Target, ribosome maturation factor RimM from a Bryobacteraceae bacterium: MNADWVLLARVRRPRGVRGEVNAENVGSQPSRFKAGLVVHLVSSEKVRSATIENAWFHNGELVLKFAGLDTRDDAETLRGLEVCIKLEERPPAPEGEYYYSDLVGCKVETETGRVLGEVKAWHDYGASPILEIRNGDLEILVPFTAAYYRSVDLTTRRIVMELPDGIEDVNAR

Starting minibinder: QPPGGGDPDDKDADDRRVPRPLTLESMARAILAVERGNYRAALERPDADPEAALRDHVEAVDRRLRRYAEWLARQ

All structures and changes in binding described here were predicted computationally, and none was measured in the laboratory.

## Trial 1: R63N

R63N, in the binder's second helix, weakened predicted binding, so the starting sequence remained the working design. R63 had only grazed target A172 and R173, and the shorter asparagine made no lasting contact. The binder also moved, and its L22 left target Y148. So slight a contact at position 63 did not by itself explain the result.

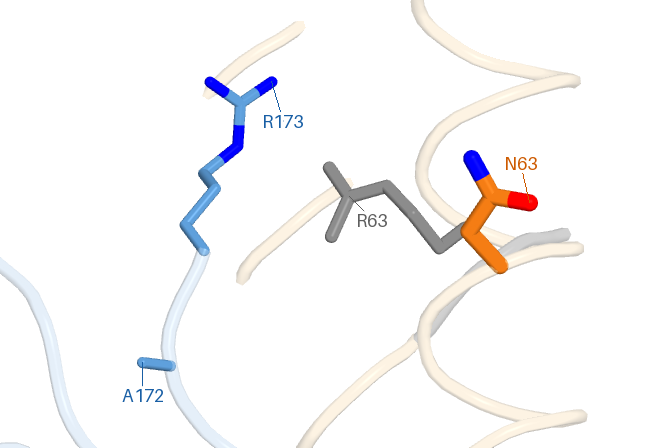
R63N near target A172 and R173, with the old side chain in gray, the new one in orange and target residues in blue. Dashes in these pictures mark polar contacts in a single prediction; only those that persist from model to model count as bonds in the text.

## Trial 2: G6I

G6I, in the binder's long N-terminal loop, left predicted affinity about the same and was not kept. Neither glycine nor isoleucine held a consistent contact with the target. The binder settled differently and brought its I31 against target L141, without evident benefit.

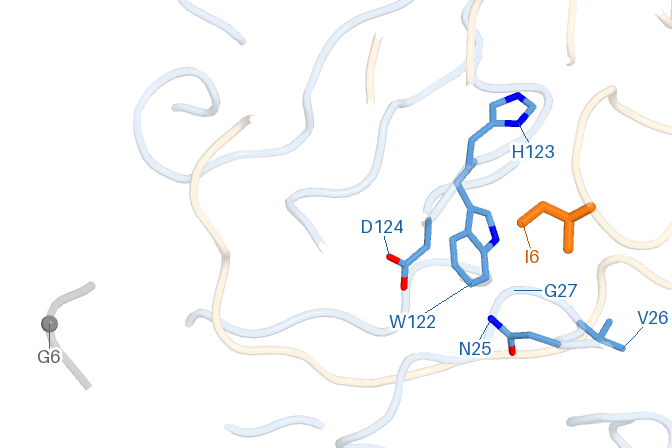
G6I near target G27, W122, H123 and D124, with the old binder overlaid on the new pose.

## Trial 3: R16K and R64K

Combining R16K in the loop with R64K in the second helix gave a poorer predicted binder, and both were dropped. Position 16 had no stable contact before or after. K64 preserved the salt bridge to target E139 but lacked the arginine's hydrogen bond to the target N171 backbone and its contact with R173. As the binder shifted, its E35 also lost a salt bridge to target R173. Lysine may have been an incomplete substitute for the branched guanidinium group, although neither edit was tested alone.

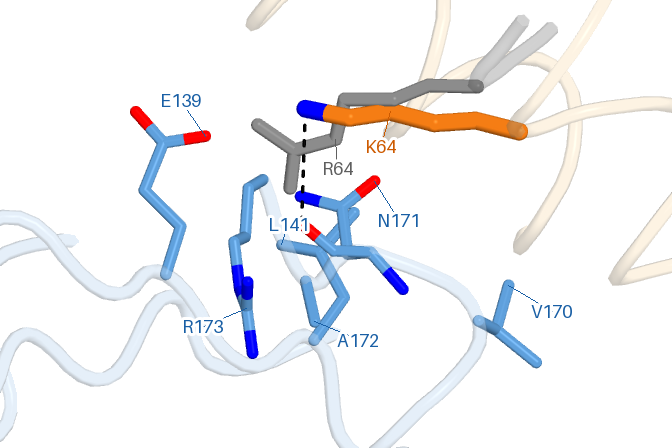
R64K beside target E139, L141, N171 and R173.

## Trial 4: D14V

Predicted affinity increased with the loop edit D14V, which entered the working design. The aspartate had made no persistent contact, whereas valine rested against target Q29 and Y99. In the adjusted pose its neighbors also engaged: binder D12 and R16 formed salt bridges with target R32 and E97, respectively, and binder A13 met target Y100. A small hydrophobic side chain probably suited the tyrosine surface better than a carboxylate and helped seat this stretch of loop.

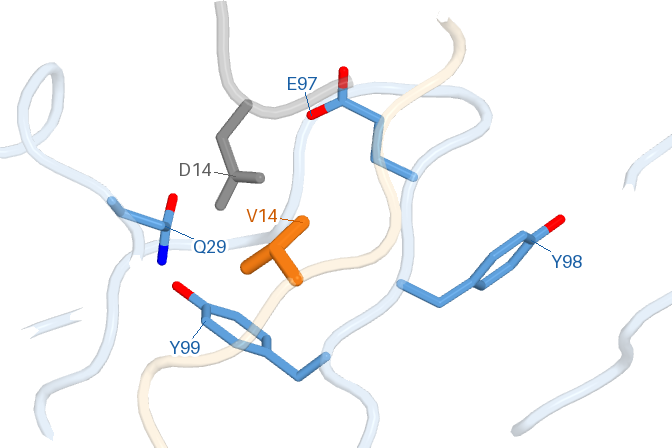
D14V beside target Q29, E97, Y98 and Y99, with the old binder overlaid on the new pose.

## Trial 5: D15V

D15V, at the next loop position, strengthened predicted binding further and was carried forward. Both aspartate and valine made a backbone hydrogen bond with target Y98 and lay against target Y100 and F144. With the partners unchanged, the likely advantage was chemical, since valine avoids the cost of stripping water from a charge between aromatic rings. Nearby, binder G6 and R17 gained backbone hydrogen bonds with target W122 and E97, respectively, while binder R20 gave up those to target Y100 and S128.

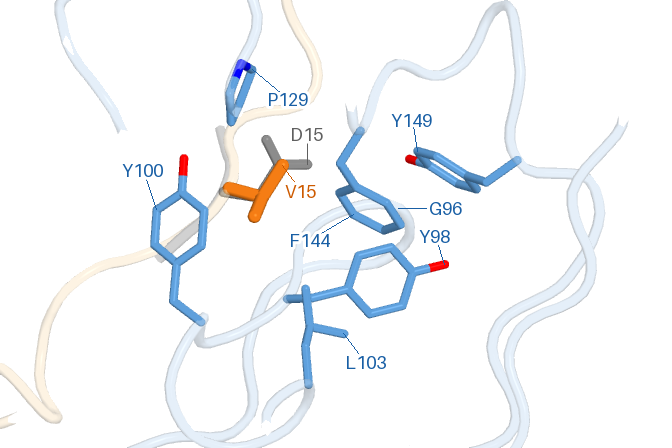
D15V among target Y98, Y100, L103 and F144.

## Trial 6: V18I

The loop edit V18I made no appreciable difference to predicted binding and was set aside. Neither side chain engaged the target, so the added carbon had no apparent partner. Binder I31 lost touch with target L141 at no clear cost.

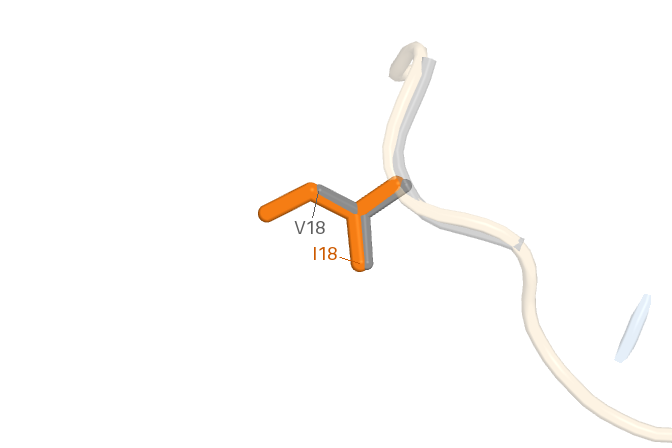
V18I, with no target residue close enough to be drawn.

## Trial 7: R20V

With R20V, late in the loop, predicted affinity decreased, and the arginine was retained. R20 had formed a salt bridge with target D124 and lain along G126, A127 and P129. Valine touched target A127 and S128 and hydrogen-bonded to S128 through its backbone, but could not pair with the aspartate. Loss of that charge pair was a plausible cause, though binder R17 also lost its backbone hydrogen bond to target E97.

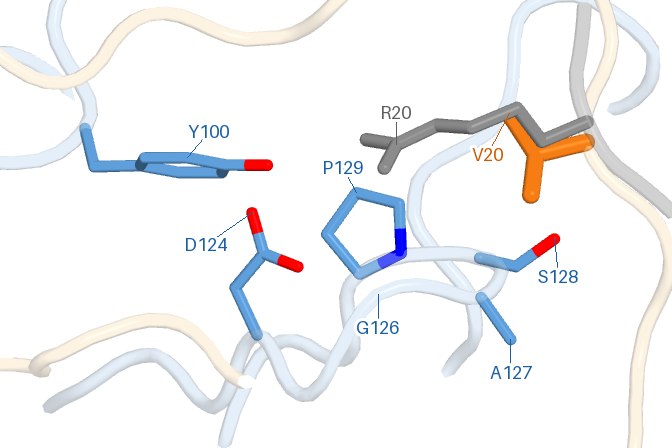
R20V near target D124, A127, S128 and P129.

## Trial 8: V18I and E25R

V18I was tried again, together with E25R in the first helix, and predicted affinity was essentially unchanged. Neither edit was adopted. Both positions lacked regular target contacts before and after, which probably explained why even a charge reversal was tolerated.

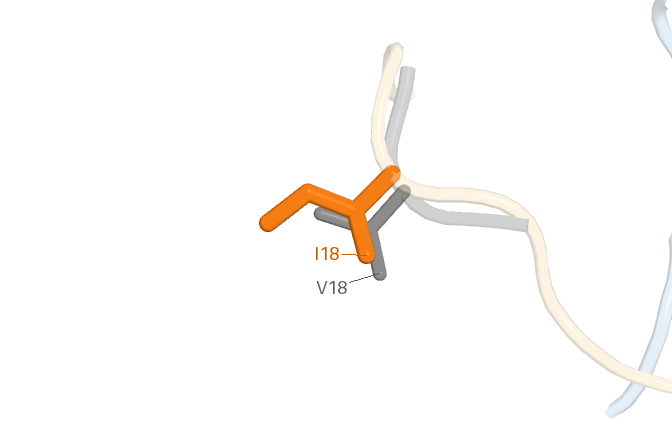
V18I, without any target residue in drawing range.

## Trial 9: R17L and R20H

Predicted binding was weaker after the paired loop edits R17L and R20H, and neither was kept. R17 had hydrogen-bonded to the target E95 backbone and to E97, whereas leucine lay against target F144, T145 and Y149. H20 made a backbone hydrogen bond to target T145 in place of the arginine's salt bridge with D124. Binder P21 and T23 also lost their hold on target S128 and A127. The new hydrophobic contacts apparently did not compensate for this rerouting of the loop, but the effects of the two edits could not be separated.

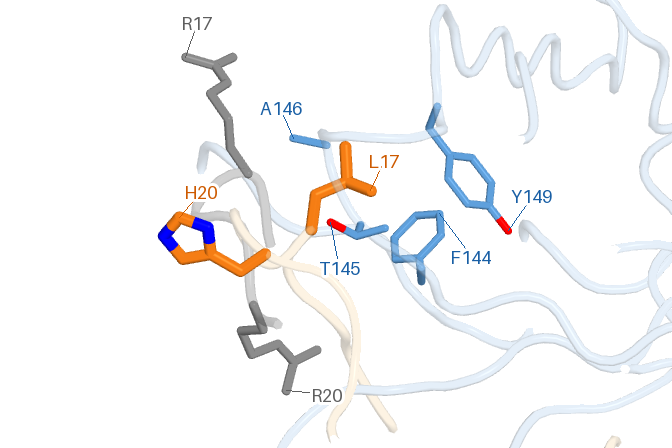
R17L and R20H near target F144, T145, A146 and Y149, with the old binder overlaid on the new pose.

## Trial 10: R64W

R64W, in the second helix, produced a much poorer predicted binder and was rejected. Tryptophan pressed against target E139, L141, V170 and N171, but the salt bridge to E139 and the hydrogen bond to the N171 backbone were gone. The site therefore appeared to need polar pairing more than hydrophobic bulk, even though the arginine sat close to the like charge of target R173. This was consistent with trial 3, where lysine kept the salt bridge and the decline was smaller.

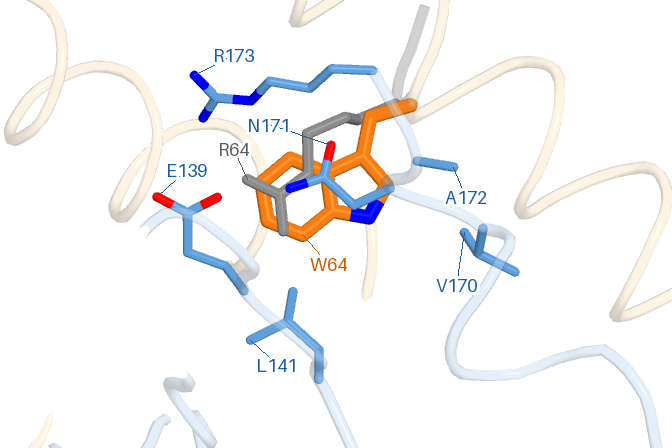
R64W among target E139, L141, V170, N171 and R173.

## Trial 11: M27F

Predicted binding held roughly level with M27F, in the first helix, and methionine stayed. Phenylalanine covered the same hydrophobic patch of target I130, L141 and P143 but no longer touched N171. Binder I31 and V34 lost contact with target L141, while binder Y68 gained a hydrogen bond to its backbone. The patch seemed to accept either nonpolar side chain, with the ring redistributing contacts for no net gain.

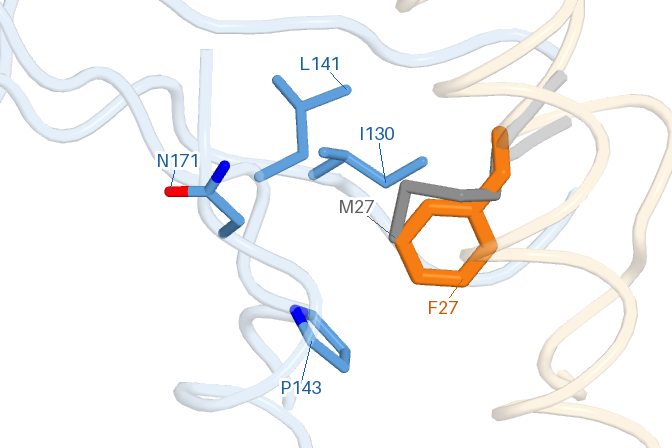
M27F against target I130, L141, P143 and N171.

## Trial 12: G6L and L65V

G6L in the loop and L65V in the second helix together gave a better predicted binder, and both joined the working design. G6 had made only a backbone hydrogen bond with target W122. Leucine laid its side chain against target W122 and D124, and its backbone bonded to D124 instead. Binder D10 and R20 gained hydrogen bonds to the backbones of target S28 and A127, respectively. Position 65 had no sustained target contact with either side chain.

Leucine against the tryptophan ring was a plausible source of the gain, but no variant isolated it. Isoleucine at position 6 had been neutral in trial 2, before the valine edits, so any benefit may have depended on side-chain shape or on how the loop was seated.

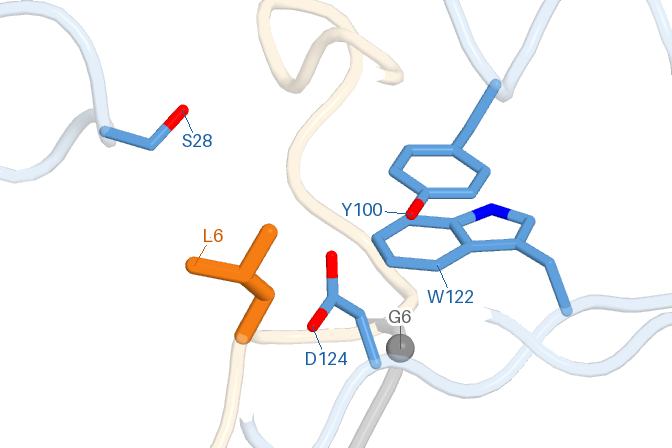
G6L near target S28, Y100, W122 and D124, with the old binder overlaid on the new pose.

## Trial 13: R29Y

R29Y, in the first helix, yielded a comparable predicted binder and was not taken up. Arginine and tyrosine both leaned on target Y125, which binder P2 now touched as well. The contact appeared to require neither a positive charge nor an aromatic ring specifically.

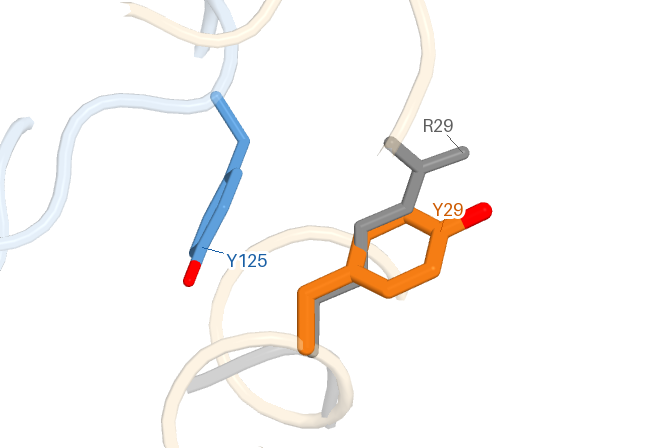
R29Y beside target Y125.

## Trial 14: N38R and W71R

Predicted affinity decreased sharply with N38R in the first helix and W71R in the second, and both were discarded. N38 had touched target R173, while R38 formed salt bridges with target E132 and E139 but approached the positively charged R134. W71 had lain across target P164, G166, I167 and V170. R71 lost all of that packing and kept only the hydrogen bond to the target D165 backbone. Removing the indole from this largely nonpolar surface was a likely cause, although N38R may have contributed, and binder R20 also lost its salt bridge to target D124.

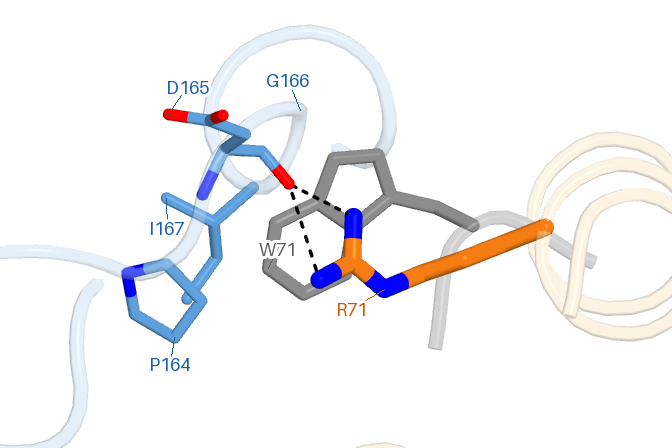
W71R near target P164, D165, G166 and I167, with the old binder overlaid on the new pose.

## Trial 15: D10F

The loop edit D10F lowered predicted affinity and was not kept. The aspartate had hydrogen-bonded to target S28, including its backbone. Phenylalanine, whose ring could not replace those bonds, moved to target V6, and binder L6 came away from target W122 and D124. D10 thus seemed to help position the early loop, unlike the aspartates profitably replaced at 14 and 15.

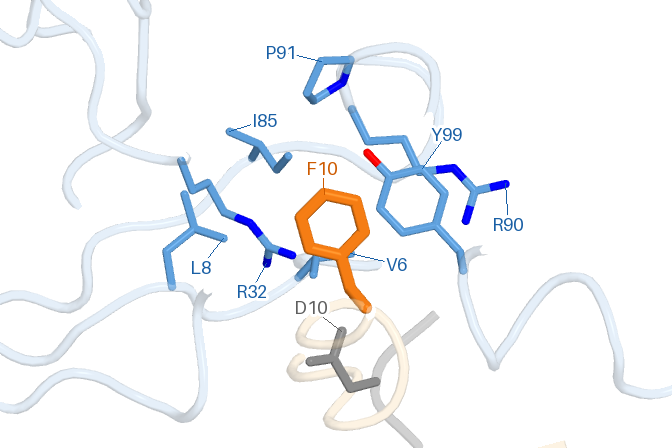
D10F near target V6, L8, R32 and Y99, with the old binder overlaid on the new pose.

## Trial 16: L22I

L22I, just before the first helix, had little effect on predicted binding, and leucine was retained. Isoleucine kept the contact with target P143 and also reached Y148. Either aliphatic shape appeared adequate here.

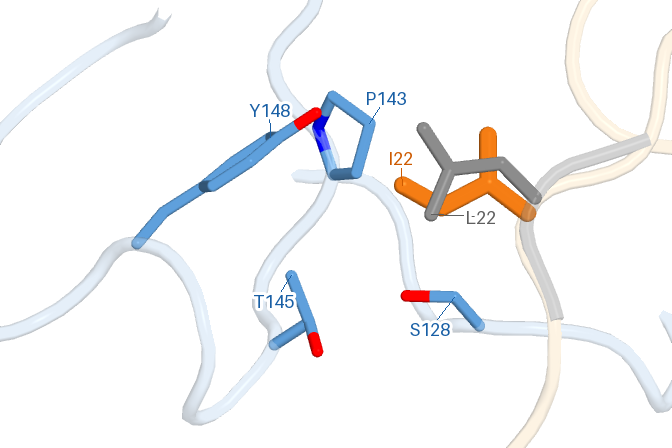
L22I near target S128, P143, T145 and Y148.

## Trial 17: R17T

Predicted binding was far weaker with the loop edit R17T, which was rejected. Threonine gave up the arginine's hydrogen bonds with target E95 and E97. It bonded instead to target G96 and Y149 and nestled against Y98, F144 and Y149. Further back, binder L6 and D10 lost hydrogen bonds to the backbones of target D124 and S28, respectively. As with leucine in trial 9, position 17 had moved toward the aromatic residues, suggesting that arginine held the loop in a more favorable path.

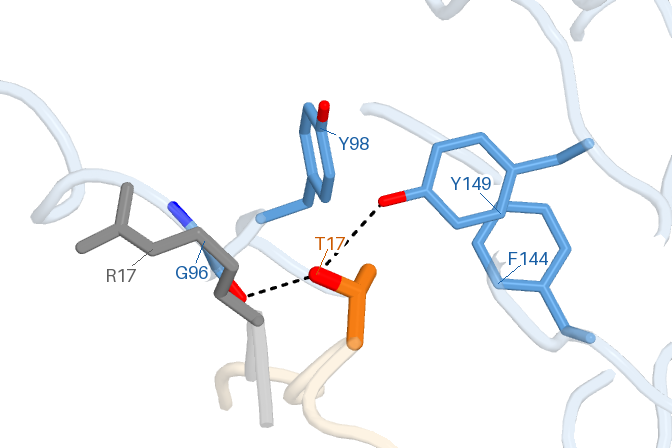
R17T near target G96, Y98, F144 and Y149, with the old binder overlaid on the new pose.

## Trial 18: K11M

K11M, also in the loop, made the design a poorer predicted binder and was dropped. Lysine had lain against target V6, L87 and S101, with a backbone hydrogen bond to R90. Methionine instead touched target I85, R90, P91 and Y99, and binder L6 left target W122 and D124 for L37 and P91. As with D10F, a hydrophobic replacement seemed to draw the early loop away from its previous site.

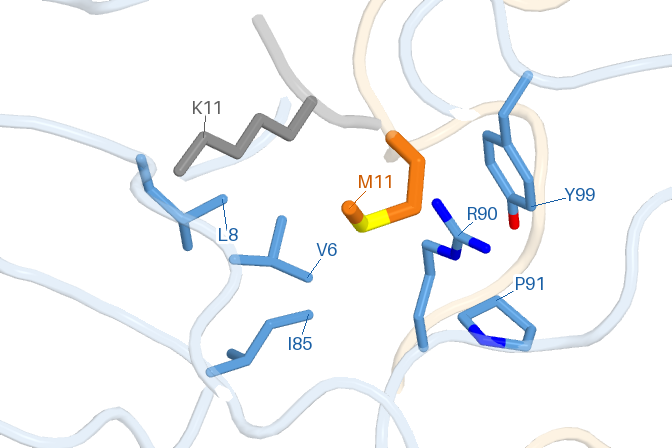
K11M near target I85, R90, P91 and Y99, with the old binder overlaid on the new pose.

## Resulting design and target preferences

The best design was that of trial 12, carrying G6L, D14V, D15V and L65V. Its predicted binding was far stronger than that of the starting design, and its interface was modelled with confidence.

Final sequence: QPPGGLDPDDKDAVVRRVPRPLTLESMARAILAVERGNYRAALERPDADPEAALRDHVEAVDRRVRRYAEWLARQ

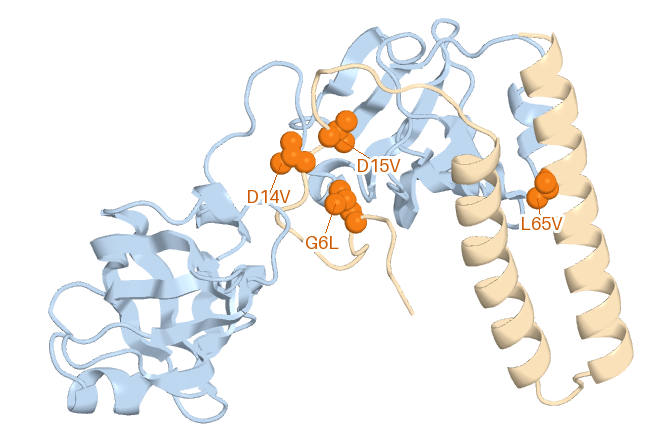
The whole final complex, with the target in pale blue, the binder in pale orange and side chains that differ from the start as orange spheres.

The predictions favored a binder that engaged RimM with both its loop and its helices. In the loop, the clearest preference was for valine over aspartate at positions 14 and 15, against target Y99, Y100 and F144. Leucine at 6, beside target W122, was favored only as tested, together with V65. Other loop positions were best left polar: D10 at target S28, K11 near L87 and R90, R17 at E95 and E97, and R20 paired with D124.

On the helices, the predictions favored arginine at 64, bonded to target E139 and N171. They also supported a large nonpolar residue at 27 over target I130, L141 and P143 and, less certainly, tryptophan at 71 over target P164, I167 and V170. R63 was preferred to asparagine for unclear reasons, while positions 18, 22, 25 and 29 tolerated the alternatives tried.

The main thing to avoid was trading an established salt bridge or hydrogen bond for hydrophobic contact, especially where this displaced the loop. Added hydrophobicity helped predicted binding most clearly where it replaced an unpaired charge beside the target's aromatic residues.